Designing a minibinder against Cas2

The target is CRISPR-associated endoribonuclease Cas2 2.

Target sequence: MVRLVITYDIRKDKIRNKLFRLLERYGAWKQYSVFELEINPVHKVELFHSIADLIEDTDRVRIYDLCERCQGKITELGEVSPDKMQVVI

Starting binder sequence: NSLERRGLLAYRRMMESAVEDARMTARETGDPALVRRVPDLWLEVLDKQLARVLRRFPPGSPSWLRLRRRARSLKAGARRAFREIARRMAQ

Here is the predicted structure of the unmutated complex.
């Protein structure tokens, strides 16, 4: 399993909404245009394939692999973001 | 050309990530089917990204031809790395 942070800047509302729903299937919304995922390598590259199919040439998606050490260094200031388990409804 | 060079650098980094993910899959699972599947899916992603980079340049232009040729060379190198990973797992 790897942990990913996915950030995006999507021009068209329709595409941005589709990306939001896609990412919700894999992980937790943290804040506007930021998701965190725990994912195995096969699901990771399947997700990348789906993102690549969805976005347009001028859209931007940045994806960070967080090593285990880096995951322990995440700091939240202000309102605490949702966890994946906390989004079960 | 700065745009050409940045495009090639980004593509190379994705290729390196694909190879590292394949190594992790072999090391952590030891499953031959997954060791084959991860590279196949990555190559599809890389092809899509290359197409995006190439669309920034007129087809057949010097930049387009250089990028395409260099990207093909990188892809051949990645395919060799994927084969080596699979071969080492079989030992």
């Amino acid at each position: 399993m790897v942990r990913l942070v996915i950030t995006y800047d999507i021009r068209k509302d329709k595409i941005r909404n589709k990306l939001f729903r896609l990412l919700e299937r894999y992980g937790a919304w943290k804040q506007y245009s930021v998701f965190e995922l725990e994912i195995n390598p096969v699901h990771k590259v399947e997700l990348f394939h789906s993102i690549a199919d969805l976005i347009e040439d001028t859209d931007r998606v940045r994806i960070y692999d967080l090593c285990e050490r880096c995951q322990g260094k995440i700091t939240e200031l202000g309102e605490v973001s949702p966890d994946k388990m906390q989004v079960v409804i | 050309n700065s745009l050409e060079r940045r495009g090639l650098l980004a593509y190379r980094r994705m290729m390196e990530s694909a190879v590292e993910d394949a190594r992790m899959t072999a090391r952590e699972t030891g499953d031959p089917a997954l060791v084959r599947r991860v590279p196949d899916l990555w190559l599809e992603v890389l092809d899509k990204q290359l197409a995006r980079v190439l669309r920034r340049f007129p087809p057949g232009s010097p930049s387009w031809l250089r990028l395409r040729r260099r990207a093909r060379s990188l892809k051949a190198g990645a395919r060799r790395a994927f084969r080596e990973i699979a071969r080492r797992m079989a030992q």

Every structure and outcome here is computed rather than measured, and each effect reflects how a model rates the predicted interface.

The first mutant puts tyrosine in place of Leu41, in the binder's second helix, and is likely a setback relative to the starting design. The leucine rests against Val45 on a target helix. Tyrosine keeps that contact and also reaches the target's Glu46, forming a hydrogen bond with it, but the binder's Arg37 loses its salt bridge to the same glutamate. The new bond may simply not repay the cost of fitting a ring here and losing the charge pair. The starting design remains the incumbent, the best so far and the one on which the next mutant is built.

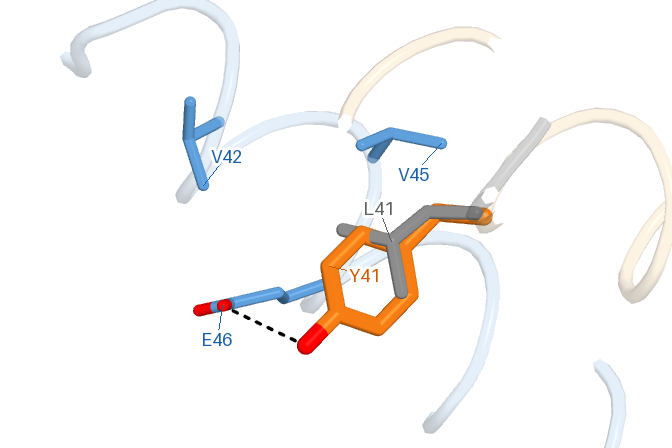
Tyrosine (orange) in place of the binder's Leu41 (gray), with the target's Val42, Val45 and Glu46 in blue. Only one of the repeated predictions is pictured each time, with dashes for its possible hydrogen bonds; the text counts only contacts that most of the models share.

The variant with phenylalanine in place of Leu41 looks, in the prediction, like a far worse binder than the incumbent. Where leucine had a defined seat against the target's Val45, the model cannot place this mutant reliably, so there are no new contacts to interpret. Phenylalanine is hydrophobic, like leucine, which suggests that the trouble lies in its larger, rigid ring. Leucine stays.

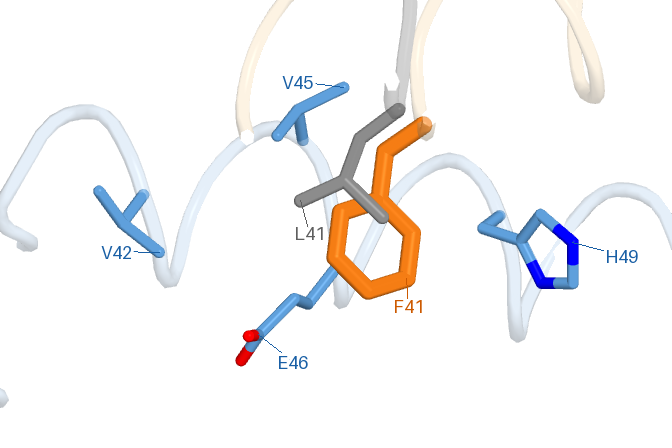
Phenylalanine in place of the binder's Leu41, with the target's Val42, Val45, Glu46 and His49.

The binder with tyrosine in place of Arg55 is predicted to roughly match the incumbent. This arginine, late in the second helix, forms a salt bridge with Asp57 in a target loop, whereas tyrosine only grazes that residue. Meanwhile the binder's Arg52 settles against Asp57, and its Asp21 meets the target's Pro41. The lost bridge seems dispensable, perhaps because Arg52 also serves that aspartate. With no gain to show, the substitution is not kept.

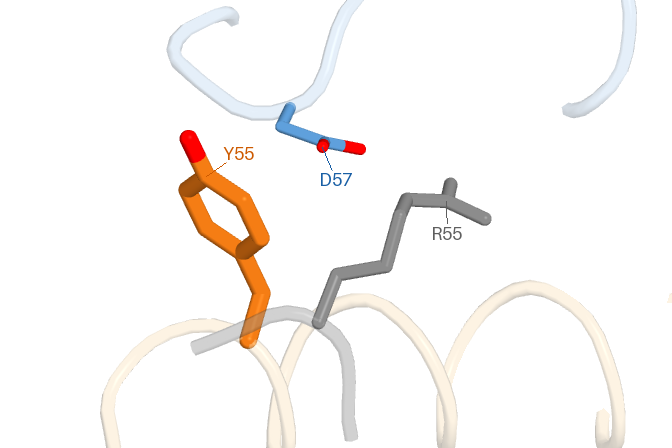
Tyrosine in place of the binder's Arg55, with the target's Asp57.

Our model estimates that asparagine in place of Lys48 diminishes binding. This second-helix lysine does two jobs: its long carbon chain lies along the target's His49 and Ala52, and its charged tip pairs with the target's Asp53. The mutant yields no trustworthy pose, but asparagine is short and neutral and could plausibly do neither job well. The incumbent stands.

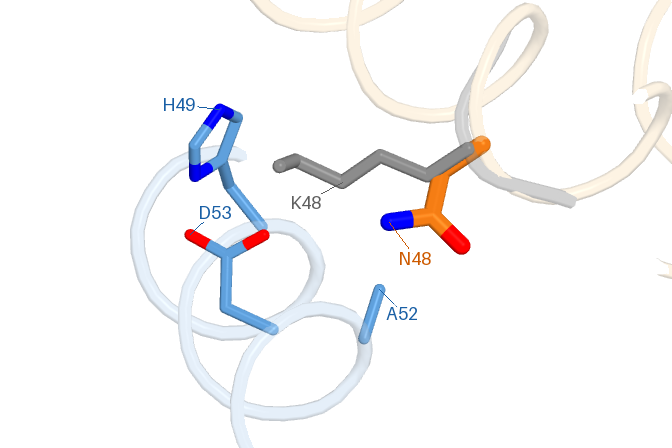
Asparagine in place of the binder's Lys48, with the target's His49, Ala52 and Asp53.

Binding-wise, the variant with tryptophan in place of Asp21 is predicted to be severely impaired. The aspartate, in the binder's first helix, makes a salt bridge with the target's Lys44, although it also lies near the like charge of the target's Asp65. Tryptophan removes both the attraction and the repulsion and adds considerable bulk, and the model no longer finds a convincing arrangement of the complex. The bridge may be worth more than the repulsion costs, or the ring may not fit. Aspartate is retained.

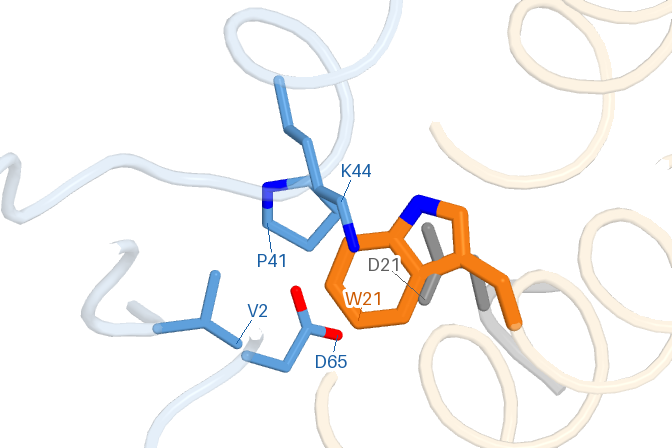
Tryptophan in place of the binder's Asp21, with the target's Val2, Pro41, Lys44 and Asp65.

Glutamate in place of Arg52 is likely a major setback. From the binder's second helix, this arginine hydrogen-bonds to the backbone of the target's Ala52 and Ile55, leans on Ile55 and forms a salt bridge with Asp57. Backbone oxygens at the end of a helix welcome a positive hydrogen-bond donor. Glutamate cannot donate to them and would bring negative charge toward Asp57, which probably explains why the mutant's placement becomes uncertain. It is discarded.

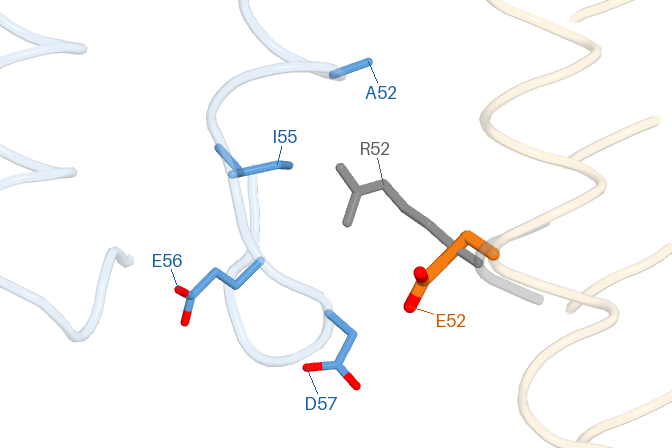
Glutamate in place of the binder's Arg52, with the target's Ala52, Ile55, Glu56 and Asp57.

The variant with tyrosine in place of Trp42 looks, by the model's estimate, like neither a better nor a worse binder than the incumbent. Either ring, projecting from the second helix, covers the target's Val45 and Phe48. Elsewhere, the binder's Asp21 gains contact with the target's Pro41, while its Lys48 slips away from the target's Ala52. This hydrophobic patch appears content with either aromatic residue, and the incumbent keeps its tryptophan.

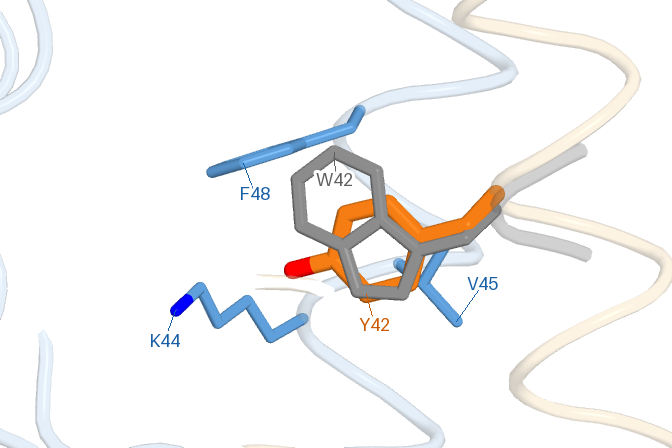
Tyrosine in place of the binder's Trp42, with the target's Lys44, Val45 and Phe48.

The binder with isoleucine in place of both Leu34 and Leu41 is expected to perform about as well as the incumbent. At position 34, early in the second helix, isoleucine touches the target's Val42 just as leucine does. At position 41 it keeps the target's Val45 and adds Glu46 and His49. A longer list of neighbors need not mean a better interface. Together these swaps, which preserve size and hydrophobicity, seem tolerated, but neither is carried forward.

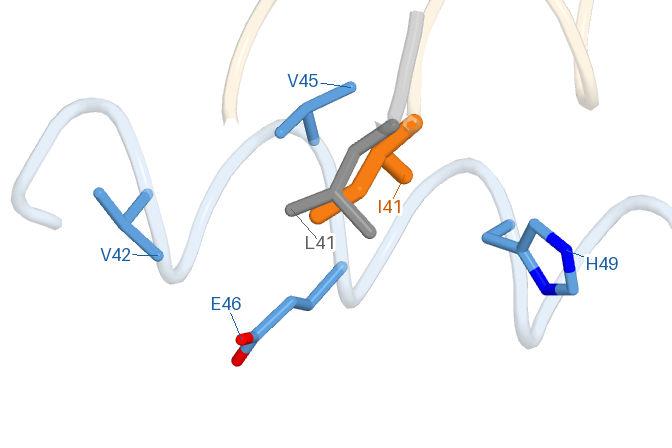
Isoleucine in place of the binder's Leu41, with the target's Val42, Val45, Glu46 and His49.

Our model estimates that arginine in place of Leu9 boosts binding. This position lies in the binder's first helix, and neither side chain makes a lasting contact with the target. The only new contact is elsewhere, where the binder's Arg52 now lies against the target's Asp57. That contact also appeared in the Tyr55 mutant without any benefit, so the contacts do not explain the gain. The Arg9 mutant becomes the incumbent.

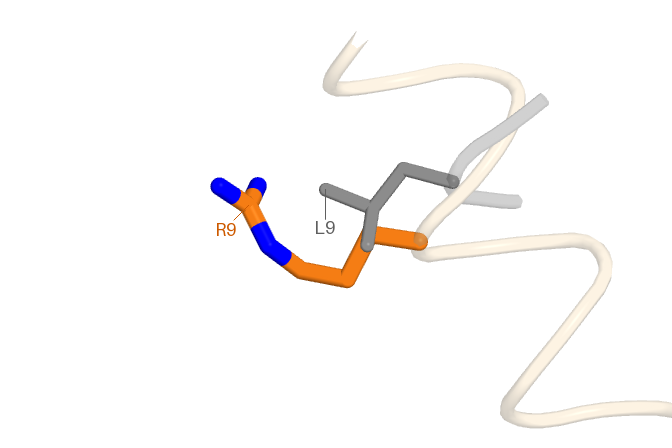
Arginine in place of the binder's Leu9, with no target residue near enough to be drawn.

Binding-wise, the variant with aspartate in place of Glu28 is predicted to be impaired relative to this new incumbent. Neither acid at this first-helix position steadily touches the target, though the binder's nearby Thr25 gains contact with the target's Pro41. Again the contacts offer no clear cause. Aspartate is generally less comfortable in helices than glutamate, so the effect could arise within the binder itself. Glutamate stays.

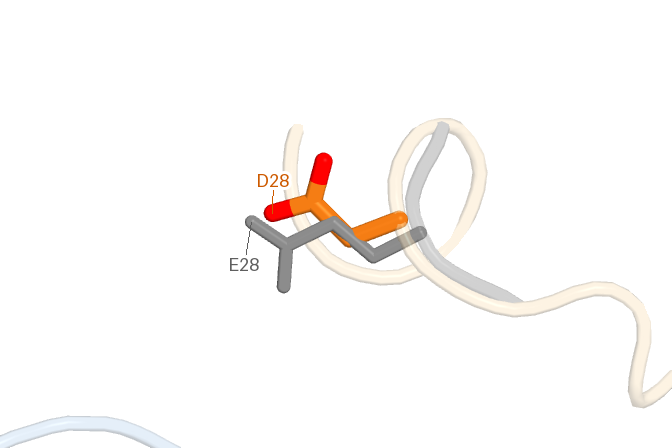
Aspartate in place of the binder's Glu28, with the old binder laid onto the new pose and no target residue near enough to be drawn.

Isoleucine in place of Val38 is likely a setback. The valine, in the binder's second helix, sits against the target's Val42. Isoleucine, one carbon larger, keeps that contact and reaches the target's Pro41, which the binder's Thr25 now touches too. Farther along the interface, however, the binder's Arg52 loses its hydrogen bond to the backbone of the target's Ile55. One reading is that extra bulk at this end nudges the helix out of position at the other. The substitution is dropped.

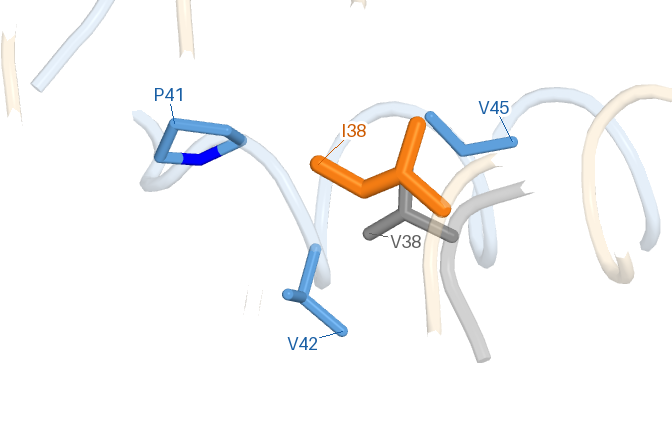
Isoleucine in place of the binder's Val38, with the target's Pro41, Val42 and Val45.

The variant with tyrosine in place of Arg37 looks, in the prediction, like a far better binder than the incumbent. In the incumbent, this second-helix arginine offers a salt bridge to the target's Glu46. Tyrosine keeps hold of the glutamate through a hydrogen bond and lays its ring against both Glu46 and the target's Val42. Exposed salt bridges compete with water and often contribute little, so a side chain that covers nonpolar surface while still satisfying the acid plausibly does more. Tyr37 joins Arg9 in the incumbent.

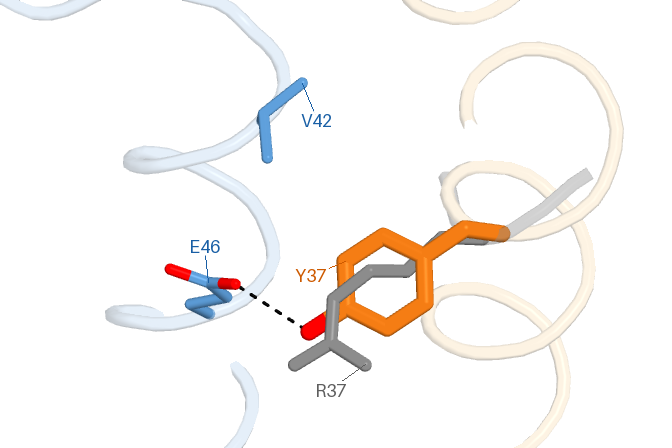
Tyrosine in place of the binder's Arg37, with the target's Val42 and Glu46.

The binder with isoleucine in place of Asp21 is predicted to underperform the incumbent by a wide margin. The aspartate now nestles against the target's Pro41 and Lys44 and keeps its salt bridge to the lysine. Isoleucine gives these up and touches the target's Val45 instead. The binder's own Val45 gains the target's Ala52 but loses Phe48, while its Tyr37 leaves the target's Val42 and its Trp42 leaves the target's Val45. Since tryptophan also fares badly here, the aspartate's charge pair may help hold the whole interface in register. Asp21 remains.

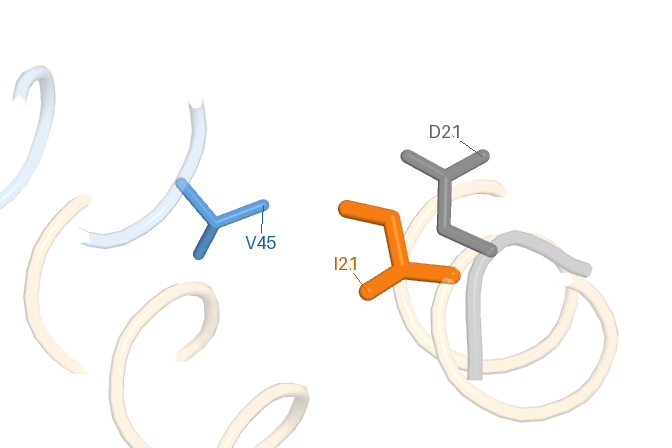
Isoleucine in place of the binder's Asp21, with the old binder laid onto the new pose and the target's Val45 drawn.

Our model estimates that glutamine in place of Arg56, together with leucine in place of Phe57, boosts binding. Neither original residue has a steady contact with the target. The glutamine, at the end of the binder's second helix, only brushes the target's Asp57, and the leucine, in the following loop, has no regular partner on the target. These contacts hardly account for the improvement, and because the substitutions arrive together, neither can claim it alone. Both enter the incumbent.

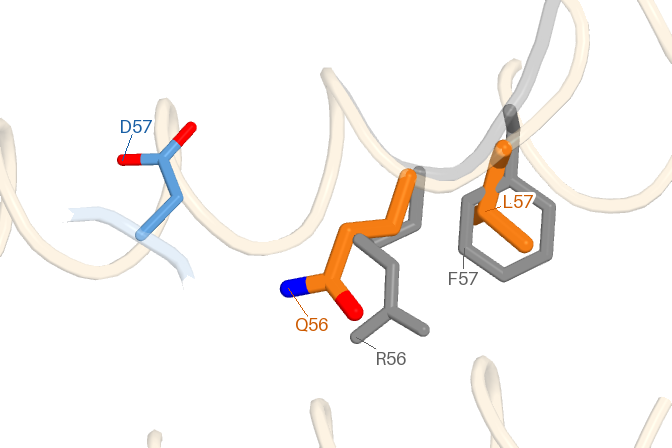
Glutamine in place of the binder's Arg56 and leucine in place of its Phe57, with the target's Asp57.

Binding-wise, the variant with tryptophan in place of Leu41 and tyrosine in place of Arg55 is predicted to be greatly impaired. In the incumbent, Leu41 fits against the target's Val45, Glu46 and His49, and Arg55 pairs with the target's Asp57. The double mutant has no dependable pose. Tyr55 alone made little difference in an earlier design, so suspicion falls on the bulky tryptophan, although this mutant cannot separate the two. Neither is kept.

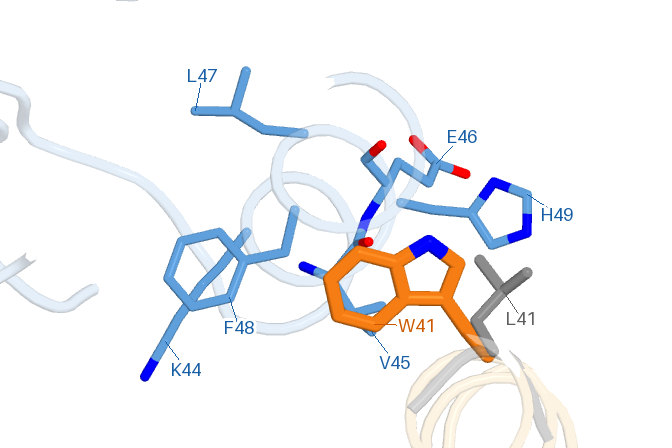
Tryptophan in place of the binder's Leu41, with the variant laid onto the earlier design's pose beside the target's Lys44, Val45, Glu46, Leu47, Phe48 and His49.

Phenylalanine in place of Leu41, now made in the current incumbent, is likely a major setback. This time the model does place the ring, against the same target residues that leucine touches: Val45, Glu46 and His49. The list of contacts therefore does not explain the loss. Every mutant with an aromatic residue here has fallen behind, which points to a poor match in shape, with tyrosine perhaps recovering a little through its hydrogen bond. The incumbent is unchanged.

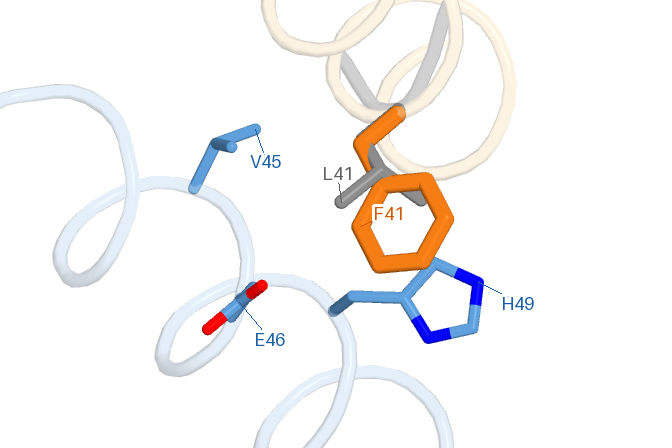
Phenylalanine in place of the binder's Leu41, with the target's Val45, Glu46 and His49.

The best design overall carries Arg9, Tyr37, Gln56 and Leu57. It is predicted to bind far better than the starting design, and its interface is modelled with confidence.

Final binder sequence: NSLERRGLRAYRRMMESAVEDARMTARETGDPALVRYVPDLWLEVLDKQLARVLRQLPPGSPSWLRLRRRARSLKAGARRAFREIARRMAQ

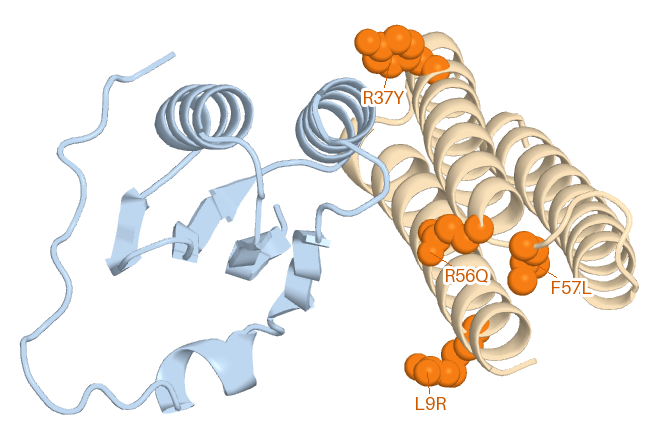
The whole final complex, with the target in pale blue, the binder in pale orange and the side chains that differ from the start as orange spheres.

The predictions favor a binder that covers the target helix running from Pro41 to Asp53 with closely fitted side chains. Aliphatic residues at binder positions 34, 38, 41 and 45 meet the target's Val42, Val45, Phe48 and His49, with valine preferred to isoleucine at 38. Binder position 42 accepts tryptophan or tyrosine over the target's Val45 and Phe48. Tyrosine at binder position 37 brings the largest gain, apparently by covering the target's Val42 while hydrogen-bonding to Glu46. In the final model the binder's Met24 also touches the target's Val2 and Pro41, and its Glu44 hydrogen-bonds to His49, though neither was varied.

Around this core the predictions favor complementary charges: the binder's Asp21 for the target's Lys44, its Lys48 for Asp53, and its Arg52 for Asp57 and the nearby backbone. The binder's Arg55 seems more negotiable. The predictions argue against aromatic rings at binder position 41, hydrophobic replacements at 21, a short neutral side chain at 48 and an acid at 52. At or beyond the edge of the interface, they favor Arg9, Glu28 and the pair Gln56 and Leu57 in the binder, for reasons the contacts leave open.